Designing a nanobody against 2-aminomuconate deaminase

How does a binder grip a surface where acidic, basic and nonpolar side chains lie side by side? That is the problem posed by this largely helical site on 2-aminomuconate deaminase from Burkholderiaceae. Covering nonpolar groups is generally favorable, but burying a neighboring charge is costly unless it finds a partner.

The target sequence is: MDTSDALPAGGHYNKWRVVGDLMFFAGQVPRDDDRKILGETLEEQTVATIRNVQKVLQSAGCDLKDLVQIRAYLADPSDFSRFNSVYAEVMGEIRPPRTMISCQLNGVLVEIDGVAAKPSV

The starting nanobody is: QVQLVESGGGPVEAGGSLRLSCAASGRTSIIIFMAWFRQAPGKEREFLSVLDVNDGSTSIADSVKGRFTMSRDPAKITVYLQMNGLKPEDTAVYYCAALTKLPVPGLSLPESYGDWGQGTQVTVSS

Predicted structure:
Amino acid sequence: MDTSDALPAGGHYNKWRVVGDLMFFAGQVPRDDDRKILGETLEEQTVATIRNVQKVLQSAGCDLKDLVQIRAYLADPSDFSRFNSVYAEVMGEIRPPRTMISCQLNGVLVEIDGVAAKPSV
Amino acid sequence: QVQLVESGGGPVEAGGSLRLSCAASGRTSIIIFMAWFRQAPGKEREFLSVLDVNDGSTSIADSVKGRFTMSRDPAKITVYLQMNGLKPEDTAVYYCAALTKLPVPGLSLPESYGDWGQGTQVTVSS
Repeated sequence: MDTSDALPAGGHYNKWRVVGDLMFFAGQVPRDDDRKILGETLEEQTVATIRNVQKVLQSAGCDLKDLVQIRAYLADPSDFSRFNSVYAEVMGEIRPPRTMISCQLNGVLVEIDGVAAKPSV
Repeated sequence: QVQLVESGGGPVEAGGSLRLSCAASGRTSIIIFMAWFRQAPGKEREFLSVLDVNDGSTSIADSVKGRFTMSRDPAKITVYLQMNGLKPEDTAVYYCAALTKLPVPGLSLPESYGDWGQGTQVTVSS
């Protein structure tokens, strides 16, 4: 597996920043390094987005199990049930506190940002 | 549920080539990784390769690097293992596996994968 999996930043911001033990990561979208959309369906884009969240977490020495909060943004509120279903299957036992809203997104169906707690050395 | 069906195995002479296929069906939209493993008689399952469904990138085990290549079709529901320069020690049952849940202990570990095909036999004669 490629150890440099995190996507480059798409603008004037850091992909993540650490304050104390907390790691804050910028919103992840279902796009590759060339900004091409990954997946056509809500389900495919949700999996791609969660995988990109995992990549950005891993670039800072964290993983999905270290999440202490996430926020999910959906382009279409009618997708909430489908998102919840695929999210639960992919995340398994990982259940961080989550806020979920709908809002206009930049050509994608889903975006996720959040905070992780860095593991002890 | 994800169903996986391998094909393309069979007898082959040493130095020959085979292309294995694995067709996925069912809830394929939740697949995160697809992998190939093999199991020779009396041995544990050996990791061969993994493909990240998200971006198509692959990783190949050192033991077969340069001889085996993993790829997928444009529709992303079939993965392939191209095996060149086959040797008698490559004789094994070859398995396709799918990973749909995180976290996992490691991508090269069989316990990380929740869905498996029934396997296809590859027999390399000298």

Every structure and effect on binding here is computed, reflecting a model's judgment of the interface rather than a measurement. Numbering runs sequentially along each chain, without an antibody scheme, and residues belong to the binder unless marked as the target's.

All three binding loops reach the target at the start. In CDR1, Arg27 and Ile30 meet target Glu89, while Phe33 rests against target Arg51. In CDR2, Asp52 and Asp55 form salt bridges. In CDR3, Leu102 and Pro103 supply nonpolar contacts. This design is the first running best.

1. What happens when Ile32Asn in CDR1 is combined with Leu102Met and Leu107Tyr in CDR3? Result: a large predicted loss, so the starting design stays. Ile32 grazes target Val47, Arg51 and Val90. Leu102 lies against target Gln54 and Leu64 and shares a backbone hydrogen bond with target Val90, while Leu107 has no consistent contact. The model cannot place the variant reliably, so its contacts are unknown. A polar amide near two valines may be unwelcome, but any of the edits could be responsible.

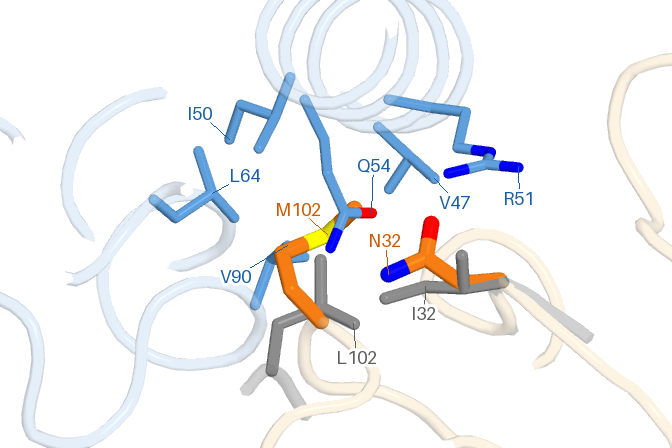
Leu102Met and Ile32Asn near target Val47, Arg51, Gln54, Leu64 and Val90, with old side chains gray, new ones orange and target residues blue. Here and below, any dashes link polar atoms that lie close in one sampled model; the description keeps to bonds found in a majority of the models.

2. How does CDR1 respond to Ser29Lys with Ile32Ser? Result: the design is much less likely to bind, by the model, and neither edit is kept. Ser29 originally touches target Glu44, and the variant has no dependable binding position. This is another polar replacement for Ile32, which hints that nonpolar character matters there, although the accompanying edits prevent a firm conclusion.

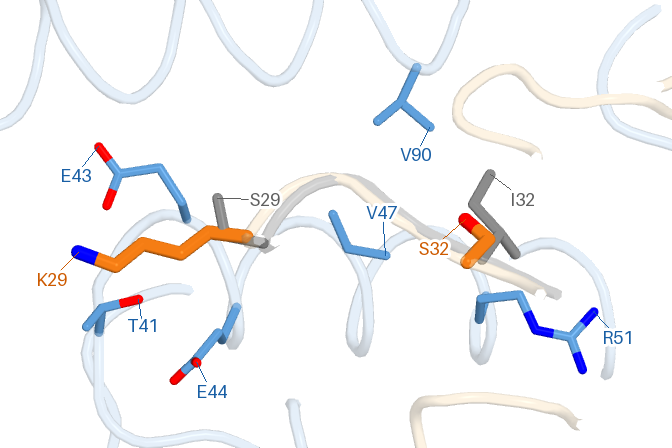
Ser29Lys and Ile32Ser beside target Glu43, Glu44, Val47, Arg51 and Val90.

3. What about Asn54Lys in CDR2 together with Leu109Ser in CDR3? Result: predicted binding falls sharply, and the running best is unchanged. Asn54 sits against target Ala48 and Arg51 and hydrogen bonds to target Asn52, whereas Leu109 makes no lasting contact. Lysine might be repelled by target Arg51, but the variant's placement is too uncertain to confirm this.

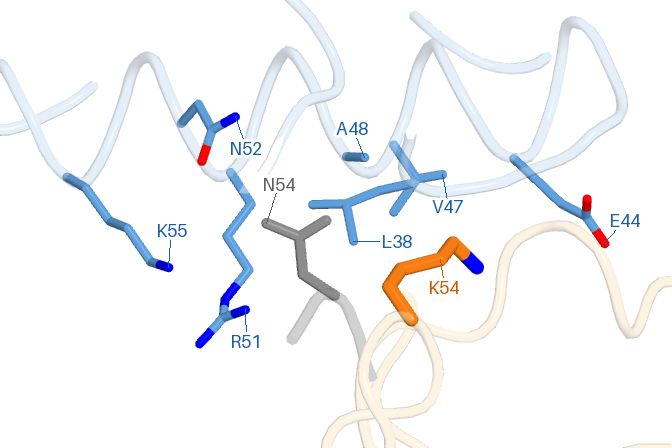
Asn54Lys among target Ala48, Arg51, Asn52 and Lys55.

4. What does Ile30His do on its own in CDR1? Result: a predicted loss, so isoleucine remains. Ile30 leans on target Val86 and Glu89. The model finds no convincing arrangement for the variant, perhaps because a flat, polar ring substitutes poorly for a branched hydrocarbon.

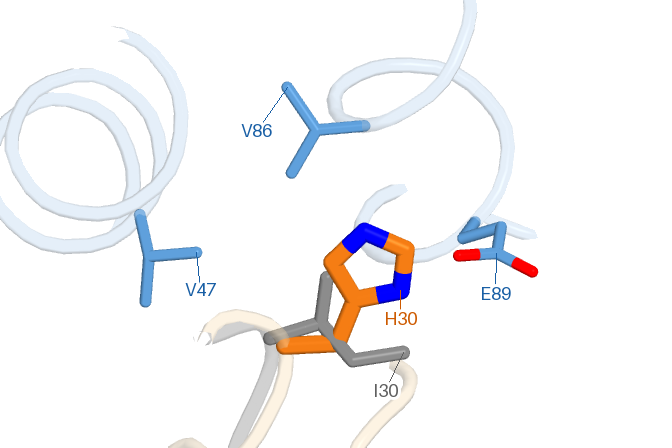
Ile30His, with the variant laid onto the earlier design's pose, near target Val47, Val86 and Glu89.

5. How does the neighboring edit, Ile31Trp, fare? Result: the model finds this design less likely to bind, and it is set aside. Ile31 only brushes target Val47, and the variant cannot be positioned with confidence. The contacts do not explain the loss, though the bulky ring could disturb the loop.

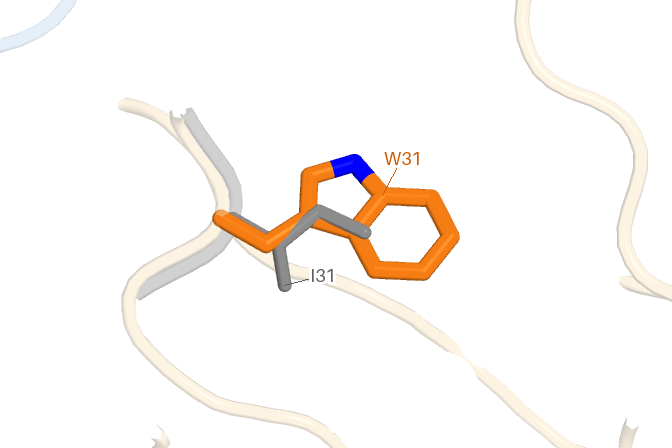
Ile31Trp, with no target residue close enough to be drawn.

6. What follows from Asp52Glu, which lengthens a CDR2 side chain by one carbon? Result: a large predicted gain, making this the running best. Asp52 forms salt bridges with target Arg51 and Lys55. Glu52 keeps both and also lies against that arginine, which Asn54 ceases to do. Since the charge is unchanged, the benefit probably comes from extra reach and a closer fit.

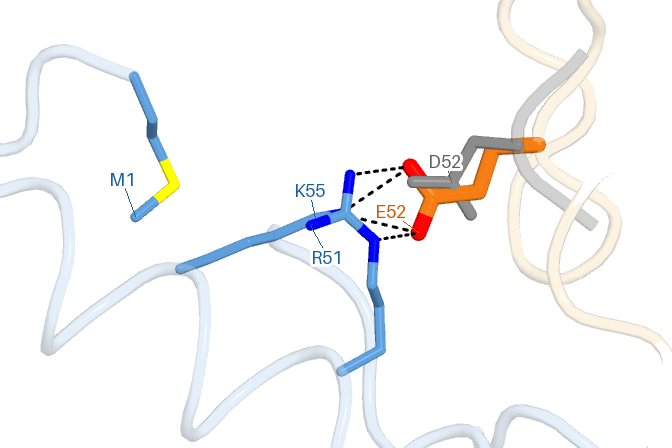
Asp52Glu with target Met1, Arg51 and Lys55.

7. With Glu52 in place, what is the effect of Asn54Leu and Leu109Arg? Result: the design is more likely to bind, by the model, and both edits carry forward. Where Asn54 touches target Ala48, Leu54 spreads across target Glu44, Val47 and Ala48. Elsewhere, Thr100 gains a hydrogen bond to target Glu89, and Leu102 meets target Arg51. Position 109 has no stable contact before or after. Leucine covering a nonpolar patch is thus a plausible explanation, although it is not tested alone.

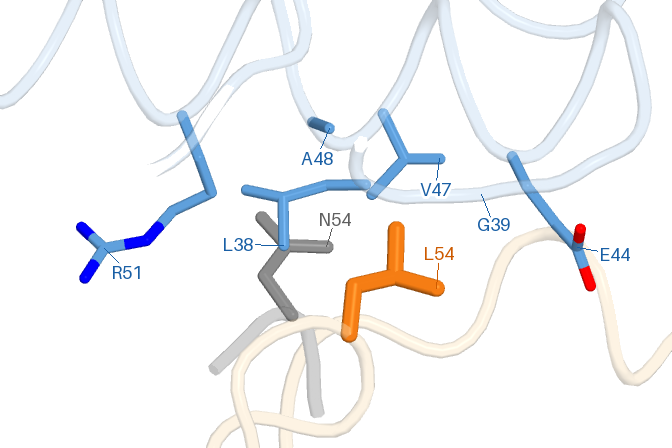
Asn54Leu near target Glu44, Val47, Ala48 and Arg51.

8. What comes of shortening side chains in CDR1 and CDR3 through Ile30Val and Lys101Asn? Result: a large predicted loss, and the pair is dropped. Val30 retains the contacts with target Val86 and Glu89. Asn101 settles against target Val90, which Lys101 only skims, and Glu52 gains packing against target Arg51. However, Ile32 loses its hold on target Arg51 and Val90. The cost may lie in that indirect change, which cannot be assigned to either edit.

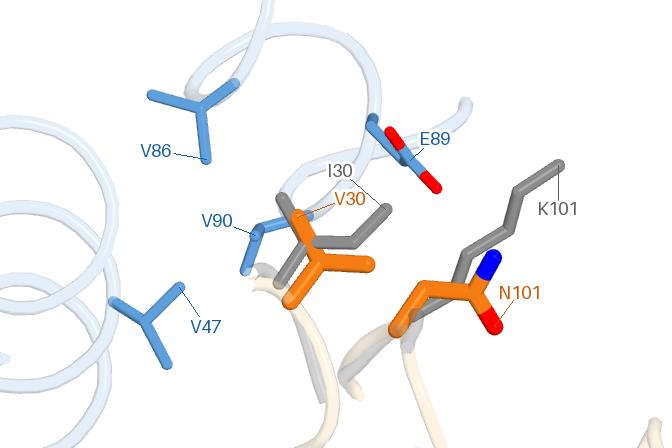
Ile30Val and Lys101Asn beside target Val47, Val86, Glu89 and Val90.

9. What if CDR1 takes Ile30Lys and Ile32Tyr? Result: binding becomes far less likely, by the model, so the running best stands. In that design, Ile30 contacts target Val86 and Glu89, and Ile32 nestles among target Val47, Arg51 and Val90. The variant yields no trustworthy arrangement. Tyrosine may crowd its space, lysine may sacrifice nonpolar contact, or both.

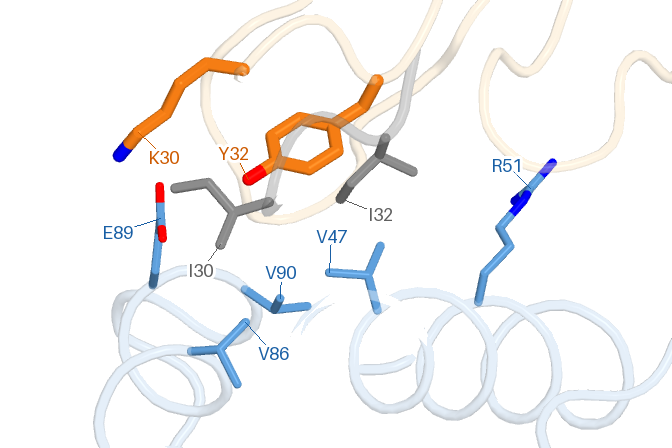
Ile32Tyr and Ile30Lys with target Val47, Arg51, Val86, Glu89 and Val90.

10. How does Lys101Asn do when paired with Pro103Ala in CDR3? Result: a predicted gain, and both edits join the running best. Like Lys101, Asn101 lightly touches target Glu89 and Val90, and it also brushes target Met91 and Gly92. Ala103 preserves proline's contact with target Ile94, while Thr100 now rests against target Glu89. Removing proline's ring may let the loop settle better. Asn101 also appears in trial 8, a reminder that a combination's outcome says little about any one member.

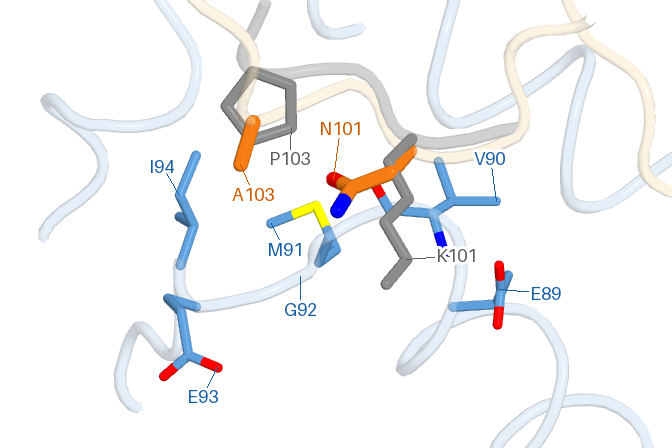
Pro103Ala and Lys101Asn along the target stretch from Glu89 to Ile94.

11. What do Ile30Lys and Phe33Asp in CDR1 produce alongside Thr100Tyr in CDR3? Result: a predicted loss, and none is retained. Lys30 forms a salt bridge with target Glu89 but leaves target Val86. Asp33 replaces ring packing with a salt bridge to target Arg51. Tyr100 loses threonine's hydrogen bond and close contact with target Glu89. Among other shifts, Leu54 parts from target Val47 and Asp55 from target Lys55. The new charge pairs apparently fail to repay what is given up.

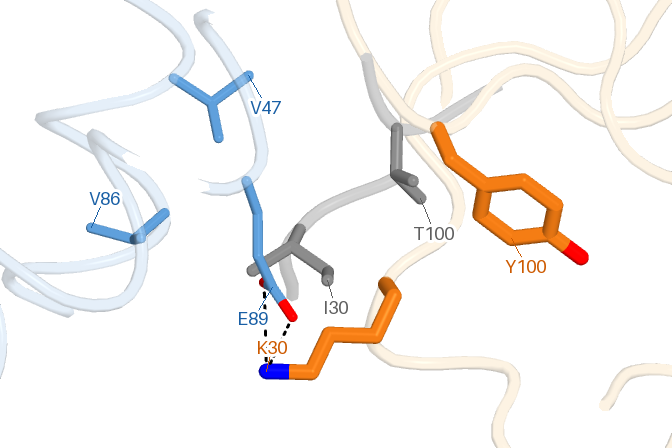
Ile30Lys and Thr100Tyr near target Val47, Val86 and Glu89.

12. What does Phe33Glu do by itself? Result: the predicted loss is large, so Phe33 stays. Its ring lies against target Arg51, whereas glutamate hardly reaches that residue. Aromatic faces can associate favorably with arginine's flat, charged group. Together with trial 11, this suggests that the ring suits this position better than an opposite charge does.

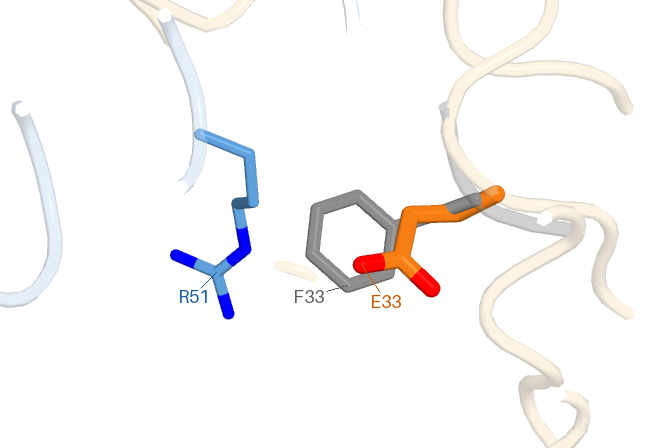
Phe33Glu next to target Arg51.

13. How does removing a CDR2 charge with Asp55Leu play out? Result: predicted binding is about the same, and the running best keeps Asp55. Leucine exchanges the salt bridge to target Lys55 for contact with target Leu38, while Leu54 slips off target Val47. These changes may roughly cancel, suggesting that this salt bridge is replaceable.

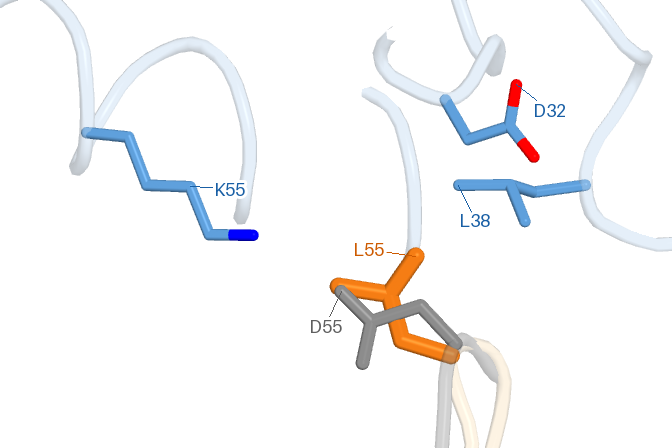
Asp55Leu with target Asp32, Leu38 and Lys55.

14. What happens when all three loops change, through Ser29Lys, Asp55Arg and Asn101Ser? Result: a predicted gain, and this becomes the running best. Ser29 only skirts the area around target Glu44, but Lys29 lies against target Glu89 and forms a salt bridge with it. Ile30 moves from target Val86 and Glu89 to target Glu43 and Val47. Ser101 replaces glancing contacts with hydrogen bonds to the backbone of target Glu89 and Val90. Arg55 hydrogen bonds to target Asn52 but sits near the like charge of target Lys55, which loses its salt bridges to positions 52 and 55. The new bonds plausibly outweigh these costs, though no single edit can be credited.

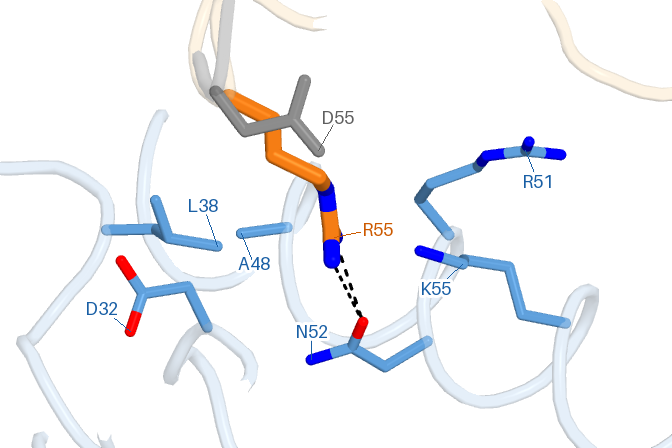
Asp55Arg among target Asp32, Leu38, Arg51, Asn52 and Lys55.

15. What is the effect of Ala103His in CDR3? Result: the model rates the design much less likely to bind, and alanine is kept. His103 still contacts target Ile94, but Thr100 loses its packing against target Glu89, and Arg55 comes near the positive charge of target Arg51. The larger side chain may shift the binder unfavorably.

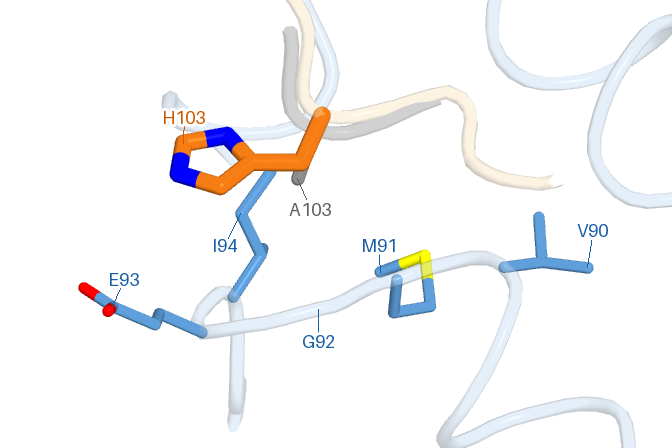
Ala103His beside the target stretch from Val90 to Ile94.

The best design overall comes from trial 14 and represents a large predicted gain over the start, with a confidently modelled interface. It carries Ser29Lys, Asp52Glu, Asn54Leu, Asp55Arg, Lys101Ser, Pro103Ala and Leu109Arg.

Its sequence is: QVQLVESGGGPVEAGGSLRLSCAASGRTKIIIFMAWFRQAPGKEREFLSVLEVLRGSTSIADSVKGRFTMSRDPAKITVYLQMNGLKPEDTAVYYCAALTSLAVPGLSRPESYGDWGQGTQVTVSS

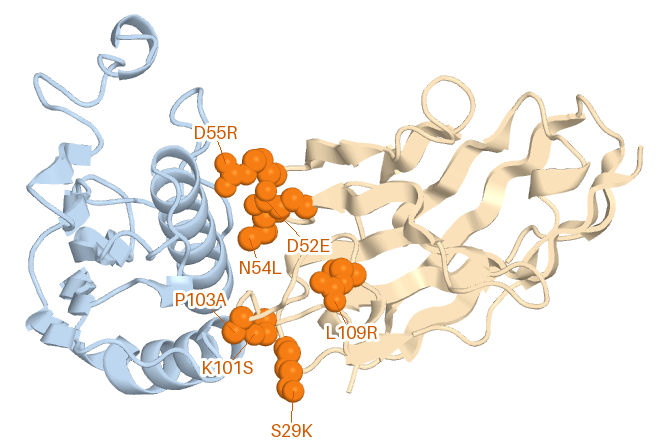
The whole final complex, with the target pale blue, the binder pale orange and side chains that differ from the start as orange spheres.

What does this target want from a binder? The predictions favor surrounding target Arg51 with an aromatic ring at position 33 and glutamate at 52, both supported by single edits. They also favor nonpolar side chains around target Val47 and Val90, supplied by Ile30, Ile32, Leu54 and Leu102. Near target Glu89, the favored design offers Lys29 for a salt bridge and the small hydroxyl residues Thr100 and Ser101 for hydrogen bonds. Most of these latter preferences rest on combined edits and are less certain, while position 55 appears to accept varied chemistry.

The predictions argue against an acid at position 33, polar replacements at 30 or 32, tryptophan at 31 and histidine at 103. On this surface, they favor adding charge pairs where the nonpolar and aromatic packing can be preserved.